Designing a nanobody against a Mytilus stanniocalcin-like protein

The target is a stanniocalcin-like protein from Mytilus, possibly a single domain of it: MTPLRYNMQDVRSECTDWAHNGTCDFYDCFEQRFPCGSSGYALGYGGKYCRKFQQPQFRSLFNAAGQVFLDKMSKCEMDAVLPFYEQQSITCSAEYDMVFKHQEDCYIQSGYCDVVLE

The starting binder is a nanobody (VHH): QVQLVESGGGLVQAGGSLRLSCAASGFTVINVDTHWYRQAPGKEREWVAAIMAGSDDTHYADSVKGRFTISRDNAKNTVYLQMNSLKPEDTAVYYCNVMILSVSEPFGYYWGQGTQVTVSS

Modelled complex:
Amino acid sequence: MTPLRYNMQDVRSECTDWAHNGTCDFYDCFEQRFPCGSSGYALGYGGKYCRKFQQPQFRSLFNAAGQVFLDKMSKCEMDAVLPFYEQQSITCSAEYDMVFKHQEDCYIQSGYCDVVLE
Amino acid sequence: QVQLVESGGGLVQAGGSLRLSCAASGFTVINVDTHWYRQAPGKEREWVAAIMAGSDDTHYADSVKGRFTISRDNAKNTVYLQMNSLKPEDTAVYYCNVMILSVSEPFGYYWGQGTQVTVSS
Repeated sequence: MTPLRYNMQDVRSECTDWAHNGTCDFYDCFEQRFPCGSSGYALGYGGKYCRKFQQPQFRSLFNAAGQVFLDKMSKCEMDAVLPFYEQQSITCSAEYDMVFKHQEDCYIQSGYCDVVLE
Repeated sequence: QVQLVESGGGLVQAGGSLRLSCAASGFTVINVDTHWYRQAPGKEREWVAAIMAGSDDTHYADSVKGRFTISRDNAKNTVYLQMNSLKPEDTAVYYCNVMILSVSEPFGYYWGQGTQVTVSS
């Protein structure tokens, strides 16, 4: 049985607003509330990809639809883990399971079929 | 062209072991995150395991943690799923999947055709 992590900080409305707006700082809030470490979902995957998708050099390699895809993917993944942020305890592996369970749906909803690389 | 071909499925008794292979072509497996999913009849597709690009970072669903091991052989461009202590509830079609978000590899979302694993009691 995977150990539970209890919250280290209260839920902050600023952080939930960041999740709703697709702002990568949400993942730092998540880590402060539930320290899962560098290999946990927030720092090791979600936050890493969110910030990569915001890099100008990376974004410039995509057409307009591709850039929208990057933004929607980040938002979709945050929406999937936001309920975990709001709980009093989590298992650090449950975030990965939830995100990857819905990964195809996020990919399609974010416009993958319309993406063309420049 | 990107292709993923799963193999190694079959019929095995409970407590037994199988090793699944996901042979990749059209991209280099070290450069992308690779996942295993499974789908049992009448159920939604379930995530099983992942191995992350450029590292040995691995992640597992709670239902398989401690029993399954995902690994990568860069020389063979292949990802494996070693399944030990198999249970009847592990019966499913197993799929490998990559979501290529890099511009250095063919951008896209790719699935293999799947390989059947049947665990008898």

The site is mostly helical and rich in aromatic side chains. The target's Tyr45, Tyr49, Tyr96 and Phe100 face the binder's CDR1, CDR2 and neighbouring framework. The binder's CDR3 lies across the target's Phe53, Phe62, Phe69, Tyr107 and Tyr112, while the target's Glu104 offers a charged partner nearby. Residues are numbered sequentially along each chain, without an antibody numbering scheme.

All structures and binding effects here are computed, not measured, and may be mistaken. Each trial makes one substitution in the binder and compares it with the parent, the best design up to that point.

1. After p.Gly54Asn in CDR2, does the binder hold the target more or less avidly? Apparently neither; predicted binding is about the same. Neither glycine nor asparagine keeps a steady contact with the target, so the added amide probably has no partner. Elsewhere, the binder's Glu44 gains a salt bridge to the target's Lys101 and CDR3 trades one contact for another, with no net benefit. The starting design remains the parent.

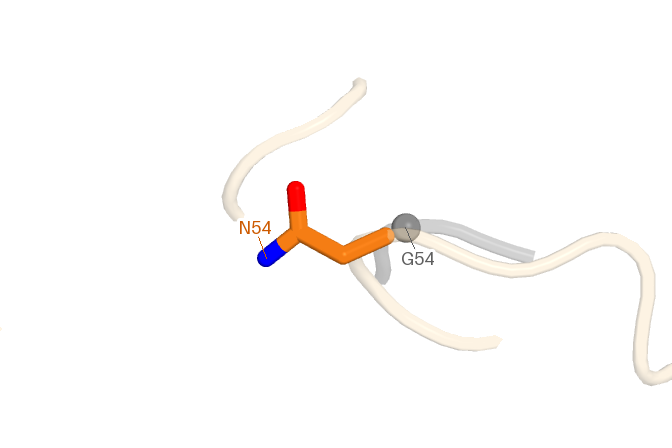
Close-up of p.Gly54Asn, with the old side chain gray and the new one orange; target residues, blue in these views, are too distant to appear here. Dashes in these pictures mark polar contacts in a single prediction; some don't hold up in repeat predictions, and the text doesn't count them.

2. Does p.Ile30Ser in CDR1 push the affinity up or down? In neither direction, the prediction suggests. Swapping a greasy, branched side chain for a small hydroxyl could matter greatly in a buried position, but neither residue steadily engages the target. A new contact between the binder's Leu101 and the target's Tyr107 makes no evident difference, and the parent stays.

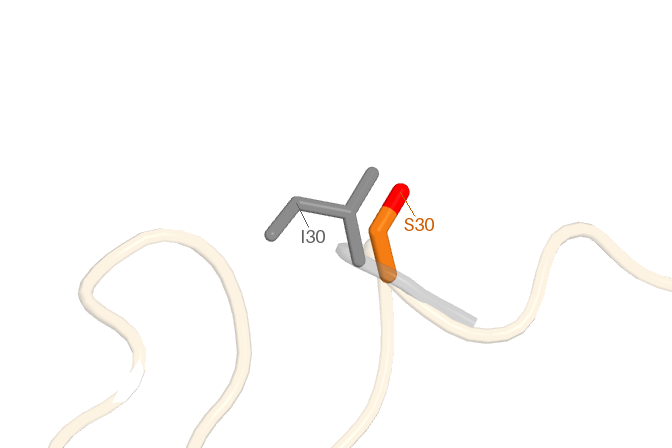
Close-up of p.Ile30Ser, with no target residue near enough to draw.

3. Is the effect of p.Met99Phe in CDR3 positive, negative or null? Roughly null, as modelled. Methionine rests against the target's Met73, Gln103 and Tyr107; phenylalanine keeps Tyr107 and exchanges the others for Phe69. The binder's Tyr109 also gains a backbone hydrogen bond to the target's Tyr107 while losing its packing against the target's Tyr112. One large nonpolar side chain seems able to stand in for another here, and methionine is kept.

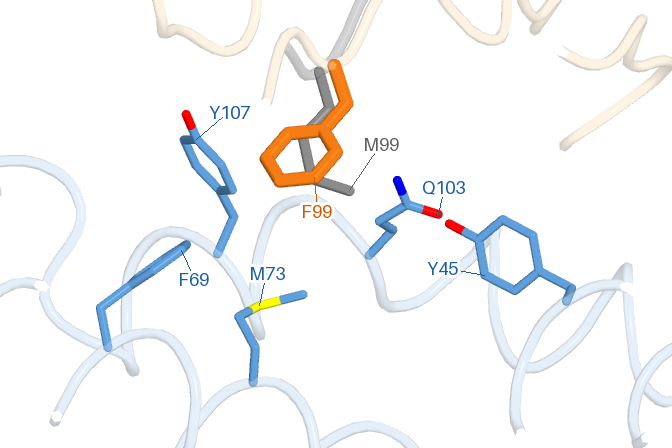
Close-up of p.Met99Phe with the target's Tyr45, Phe69, Met73, Gln103 and Tyr107.

4. Does the CDR3 variant p.Tyr109Val retain less affinity than the parent? No, it is predicted to hold more. Valine covers the same target residues as tyrosine, Glu104, Tyr107 and Tyr112, although a backbone hydrogen bond to Tyr112 disappears. Meanwhile the binder's Met99 gains contact with the target's Glu104 and a backbone hydrogen bond to the target's Tyr107. The smaller side chain may let the loop settle more closely against this surface. This variant becomes the parent.

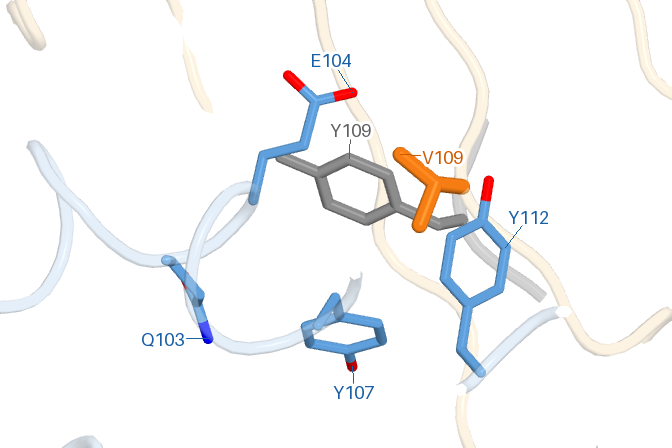
Close-up of p.Tyr109Val with the target's Gln103, Glu104, Tyr107 and Tyr112.

5. Is p.Leu101Gly in CDR3 something I would regret ordering? Probably, since predicted binding gets far worse. In the parent, leucine nestles among the target's Phe53, Phe69 and Tyr107. With glycine, the binder cannot be placed reliably on the target, so there are no new contacts to interpret. Removing the side chain plausibly leaves this aromatic pocket empty and loosens the loop as well. Leucine stays.

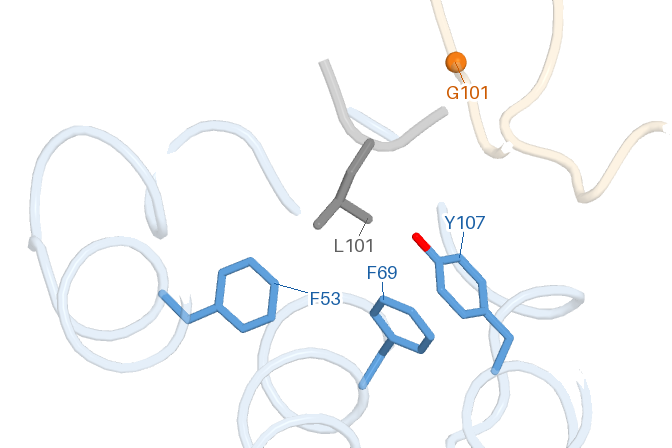
Close-up of p.Leu101Gly, overlaid on the parent's pose, with the target's Phe53, Phe69 and Tyr107.

6. How should the CDR3 variant p.Phe107Ala rank against the parent? Below it in predicted binding. The binder's phenylalanine lies against the target's Phe69, Tyr112 and Val115, whereas alanine only grazes Tyr112. A methyl group presumably buries too little of this hydrophobic patch. The salt bridge from the binder's Glu44 to the target's Lys101 appears again but does not make up the loss, and the substitution is dropped.

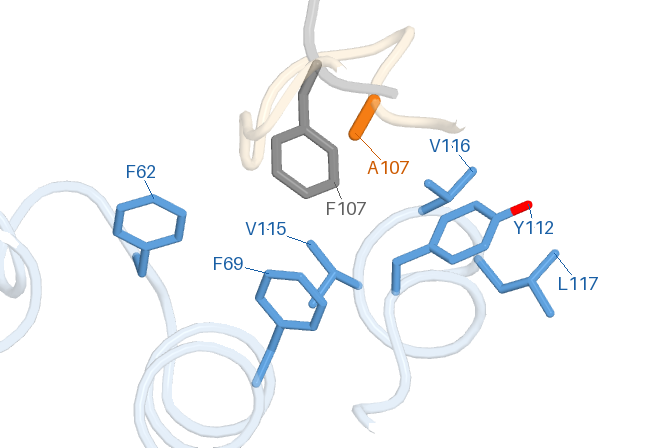
Close-up of p.Phe107Ala with the target's Phe62, Phe69, Tyr112, Val115, Val116 and Leu117.

7. With p.Leu101Pro in CDR3, is the target bound more or less avidly? Far less avidly, by prediction. Leucine's contacts with the target's Phe53, Phe69 and Tyr107 give way to a complex with no dependable arrangement. Proline is nonpolar, but its ring folds back onto the backbone, restricting its angles and removing the amide hydrogen. Taken with glycine, this suggests that the position needs both a projecting side chain and an ordinary backbone. The parent is unchanged.

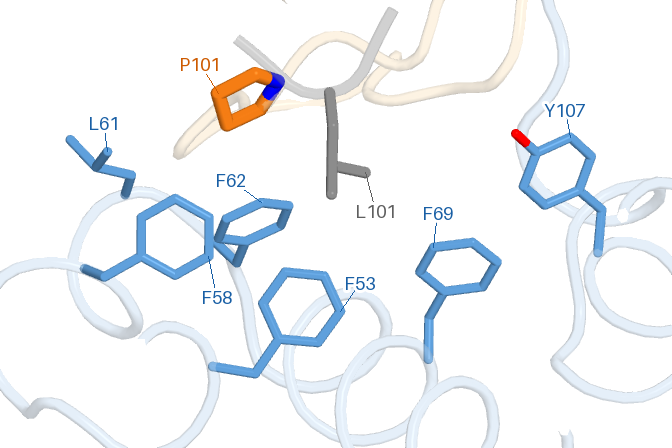
Close-up of p.Leu101Pro with the target's Phe53, Phe58, Leu61, Phe62, Phe69 and Tyr107.

8. Which way does p.Met52Phe in CDR2 move the affinity, up or down? Up, according to the prediction. Methionine reaches only the target's Tyr45, while phenylalanine keeps that contact and extends to Tyr96 and Phe100. A broad, rigid ring probably fills the space between these aromatic side chains better than a thin, flexible chain does. The new parent carries Phe52 together with Val109.

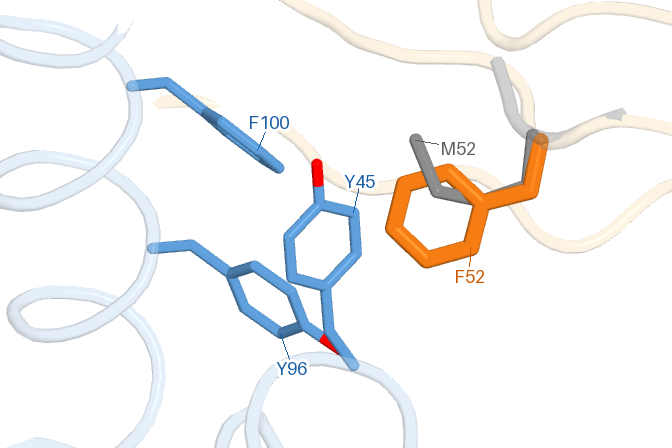
Close-up of p.Met52Phe with the target's Tyr45, Tyr96 and Phe100.

9. Does p.His59Tyr in CDR2 have a positive, negative or null effect on affinity? A negative one is predicted. Histidine both leans on the target's Tyr96 and forms a hydrogen bond with it. Tyrosine preserves the packing and reaches the target's Ser39, but the hydrogen bond is gone. Its hydroxyl sits farther out than histidine's ring nitrogens, so the likely problem is a polar group in the wrong place. Histidine is retained.

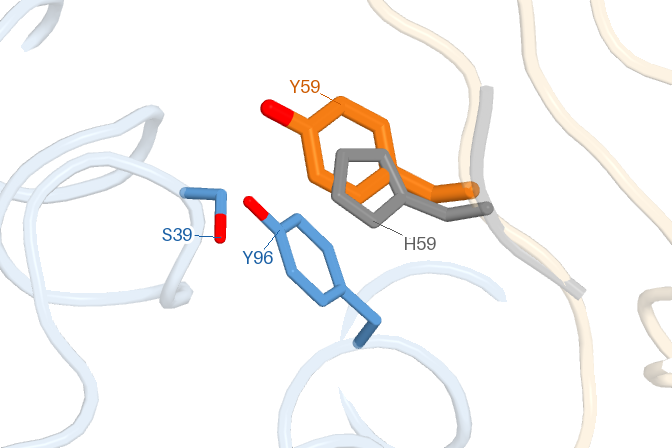
Close-up of p.His59Tyr with the target's Ser39 and Tyr96.

10. Does the CDR1 variant p.Asp33Gly keep less affinity than the parent? Yes, far less is predicted. Aspartate makes a hydrogen bond to the target's Tyr49, a natural pairing of a carboxylate with a phenolic hydroxyl. Glycine has no side chain to do this, and the model finds no convincing pose for the variant. The bond may be an anchor, though extra backbone freedom could also contribute. Aspartate stays.

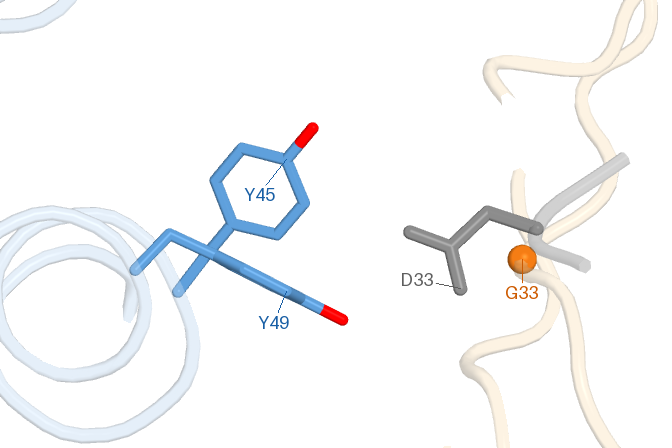
Close-up of p.Asp33Gly with the target's Tyr45 and Tyr49.

11. Would I regret ordering p.Asp33His in CDR1? Probably; the computed binding is far worse. Histidine still forms a hydrogen bond to the target's Tyr49 and adds packing against Tyr45 and Tyr49, so the local contacts do not explain the drop. Elsewhere, the binder's Arg45 loses its salt bridge to the target's Glu104, perhaps because the bulkier ring shifts the binder. Both trials at this position suggest that aspartate's compact shape or negative charge matters, and it is kept.

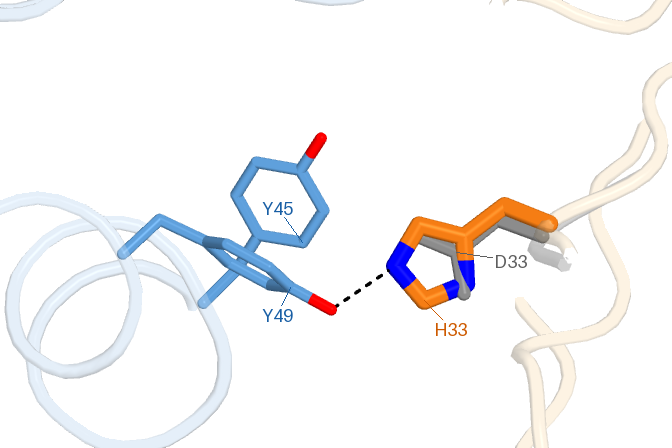
Close-up of p.Asp33His with the target's Tyr45 and Tyr49.

12. Where does the CDR3 variant p.Leu101Val stand relative to the parent? Above it in predicted binding. Valine keeps leucine's contacts with the target's Phe53, Phe69 and Tyr107 and adds Phe62. The binder's Val103 now meets the target's Phe62 too, and the binder's Phe107 reaches the target's Val116. Valine supplies a projecting nonpolar group without glycine's looseness or proline's constraint, and being shorter than leucine, it may draw the loop closer. The parent now carries Phe52, Val101 and Val109.

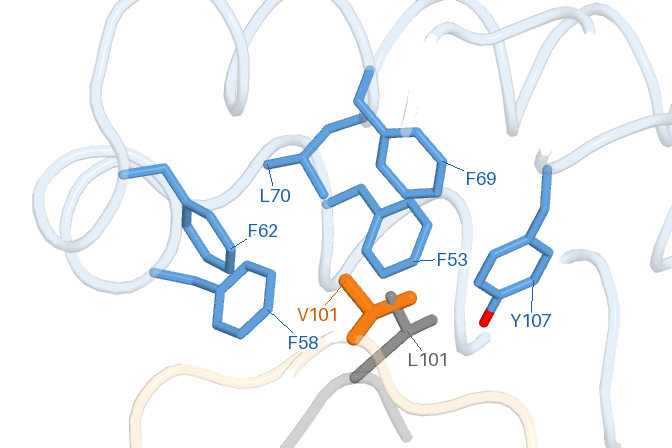
Close-up of p.Leu101Val with the target's Phe53, Phe58, Phe62, Phe69, Leu70 and Tyr107.

13. After p.Met99His in CDR3, does the binder grip more or less avidly? Much less avidly, the model suggests. Histidine touches the same target residues as methionine, Gln103, Glu104 and Tyr107, but the backbone hydrogen bond to Tyr107 is lost. The binder's Val101 slips off the target's Phe62, while the binder's Phe107 gains contact with the target's Tyr107. Since phenylalanine was tolerated in an earlier parent, polarity is a likelier cause than the ring itself. Methionine remains.

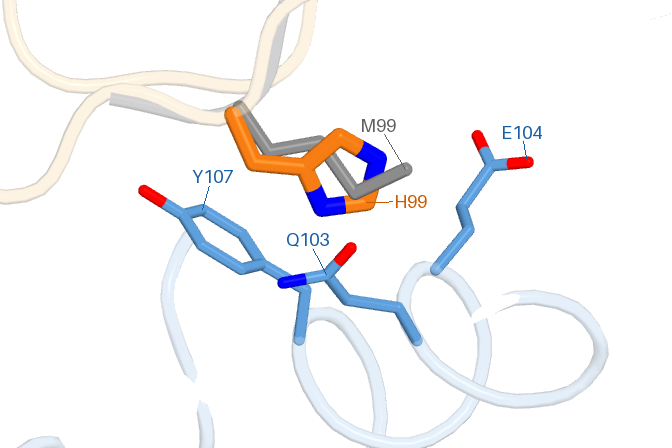
Close-up of p.Met99His with the target's Gln103, Glu104 and Tyr107.

14. Would you expect p.Gly108Ser in CDR3 to raise or lower the affinity? It lowers the predicted affinity sharply. Glycine only brushes the target's Tyr107 and Tyr112, yet with serine no trustworthy complex emerges. Such light contacts cannot account for the result. Glycine may permit a backbone bend that serine resists, or there may be no room for a side chain. The parent keeps its glycine.

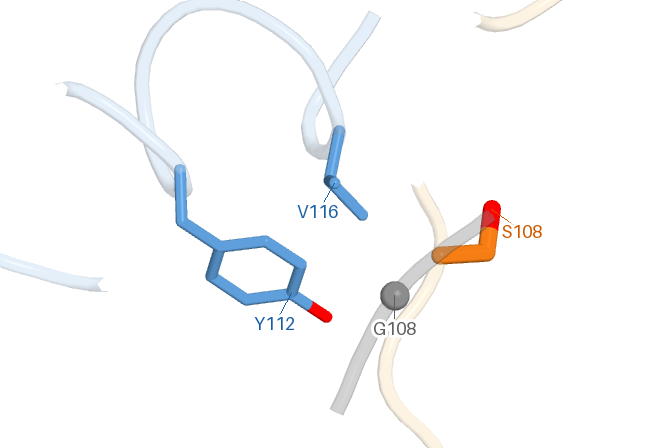
Close-up of p.Gly108Ser with the target's Tyr112 and Val116.

15. Is p.Met99Asn in CDR3 positive, negative or null for affinity? Negative, as computed. Asparagine forms a hydrogen bond to the target's Gln103 and stays against Tyr107, but gives up methionine's packing with Gln103 and Glu104 and the backbone hydrogen bond to Tyr107. A new polar bond may not repay the cost of taking an amide out of water. Along with histidine and phenylalanine, this points to a preference for nonpolar bulk, and the substitution is not kept.

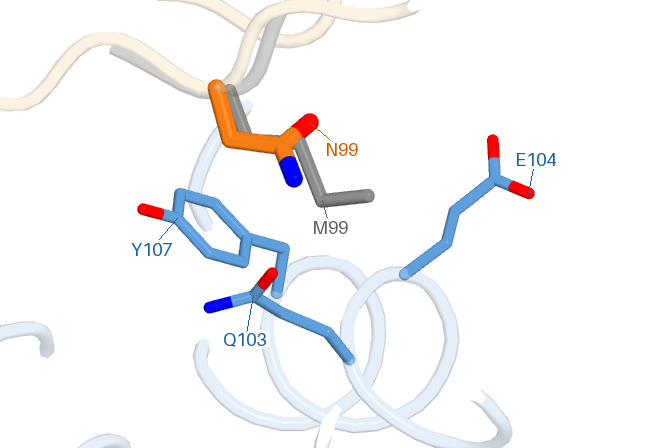
Close-up of p.Met99Asn with the target's Gln103, Glu104 and Tyr107.

16. Does the CDR3 variant p.Val109Pro retain less affinity than the parent? Yes, it is predicted to retain less. Proline meets the target's Glu104, Tyr107 and Tyr112 just as valine does, so these contacts do not distinguish them. However, the binder's Val101 loses contact with the target's Phe53, suggesting that proline's fixed backbone disturbs another part of the loop. Valine stays.

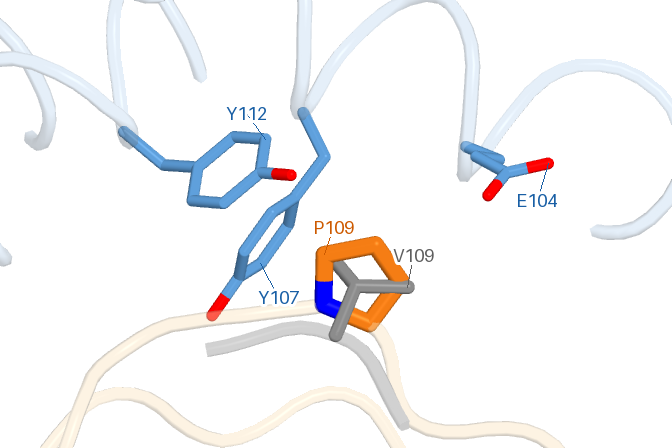
Close-up of p.Val109Pro with the target's Glu104, Tyr107 and Tyr112.

The best design overall is the one from trial 12, combining p.Met52Phe, p.Leu101Val and p.Tyr109Val. It is predicted to bind far better than the starting nanobody, and its interface is modelled with confidence.

Its sequence is: QVQLVESGGGLVQAGGSLRLSCAASGFTVINVDTHWYRQAPGKEREWVAAIFAGSDDTHYADSVKGRFTISRDNAKNTVYLQMNSLKPEDTAVYYCNVMIVSVSEPFGVYWGQGTQVTVSS

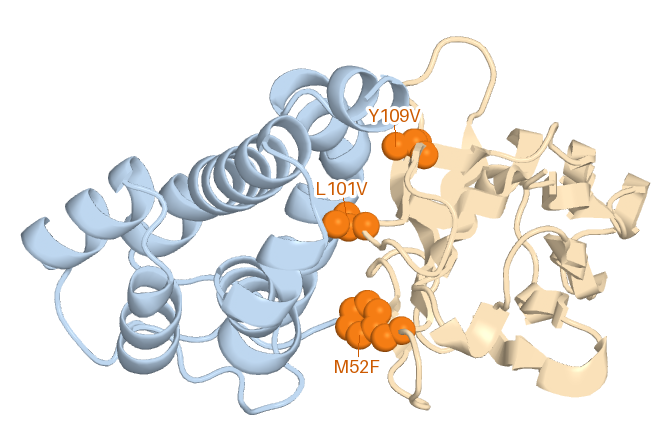
The whole final complex, with the target pale blue, the binder pale orange and the side chains that differ from the start as orange spheres.

What does this target want from a binder? The predictions favor nonpolar side chains sized to fit its aromatic surface. In CDR3, that means valine at 101 among the target's Phe53, Phe62, Phe69 and Tyr107, valine at 109 beside the target's Tyr107 and Tyr112, a large hydrophobic residue such as phenylalanine at 107, and methionine, or possibly phenylalanine, at 99. Glycine is favored at 108. In CDR2, phenylalanine at 52 suits the cluster formed by the target's Tyr45, Tyr96 and Phe100.

The favored polar contacts are specific: the binder's Asp33 with the target's Tyr49, and the binder's His59 with the target's Tyr96. The binder's Tyr37, Trp47 and Trp111 add framework contacts around the target's Phe100 and Glu104, though they were not varied. Binder positions 30 and 54 make no steady contact and offered nothing in the substitutions tried.

The predictions argue against stripping the binder's side chains at 33, 101 or 107, putting proline at 101 or 109, placing polar residues at 99, or enlarging 33, 59 or 108. Extra contacts alone are a poor guide, as histidine at 33 shows; the favored substitutions keep the existing packing and extend it across neighbouring target residues.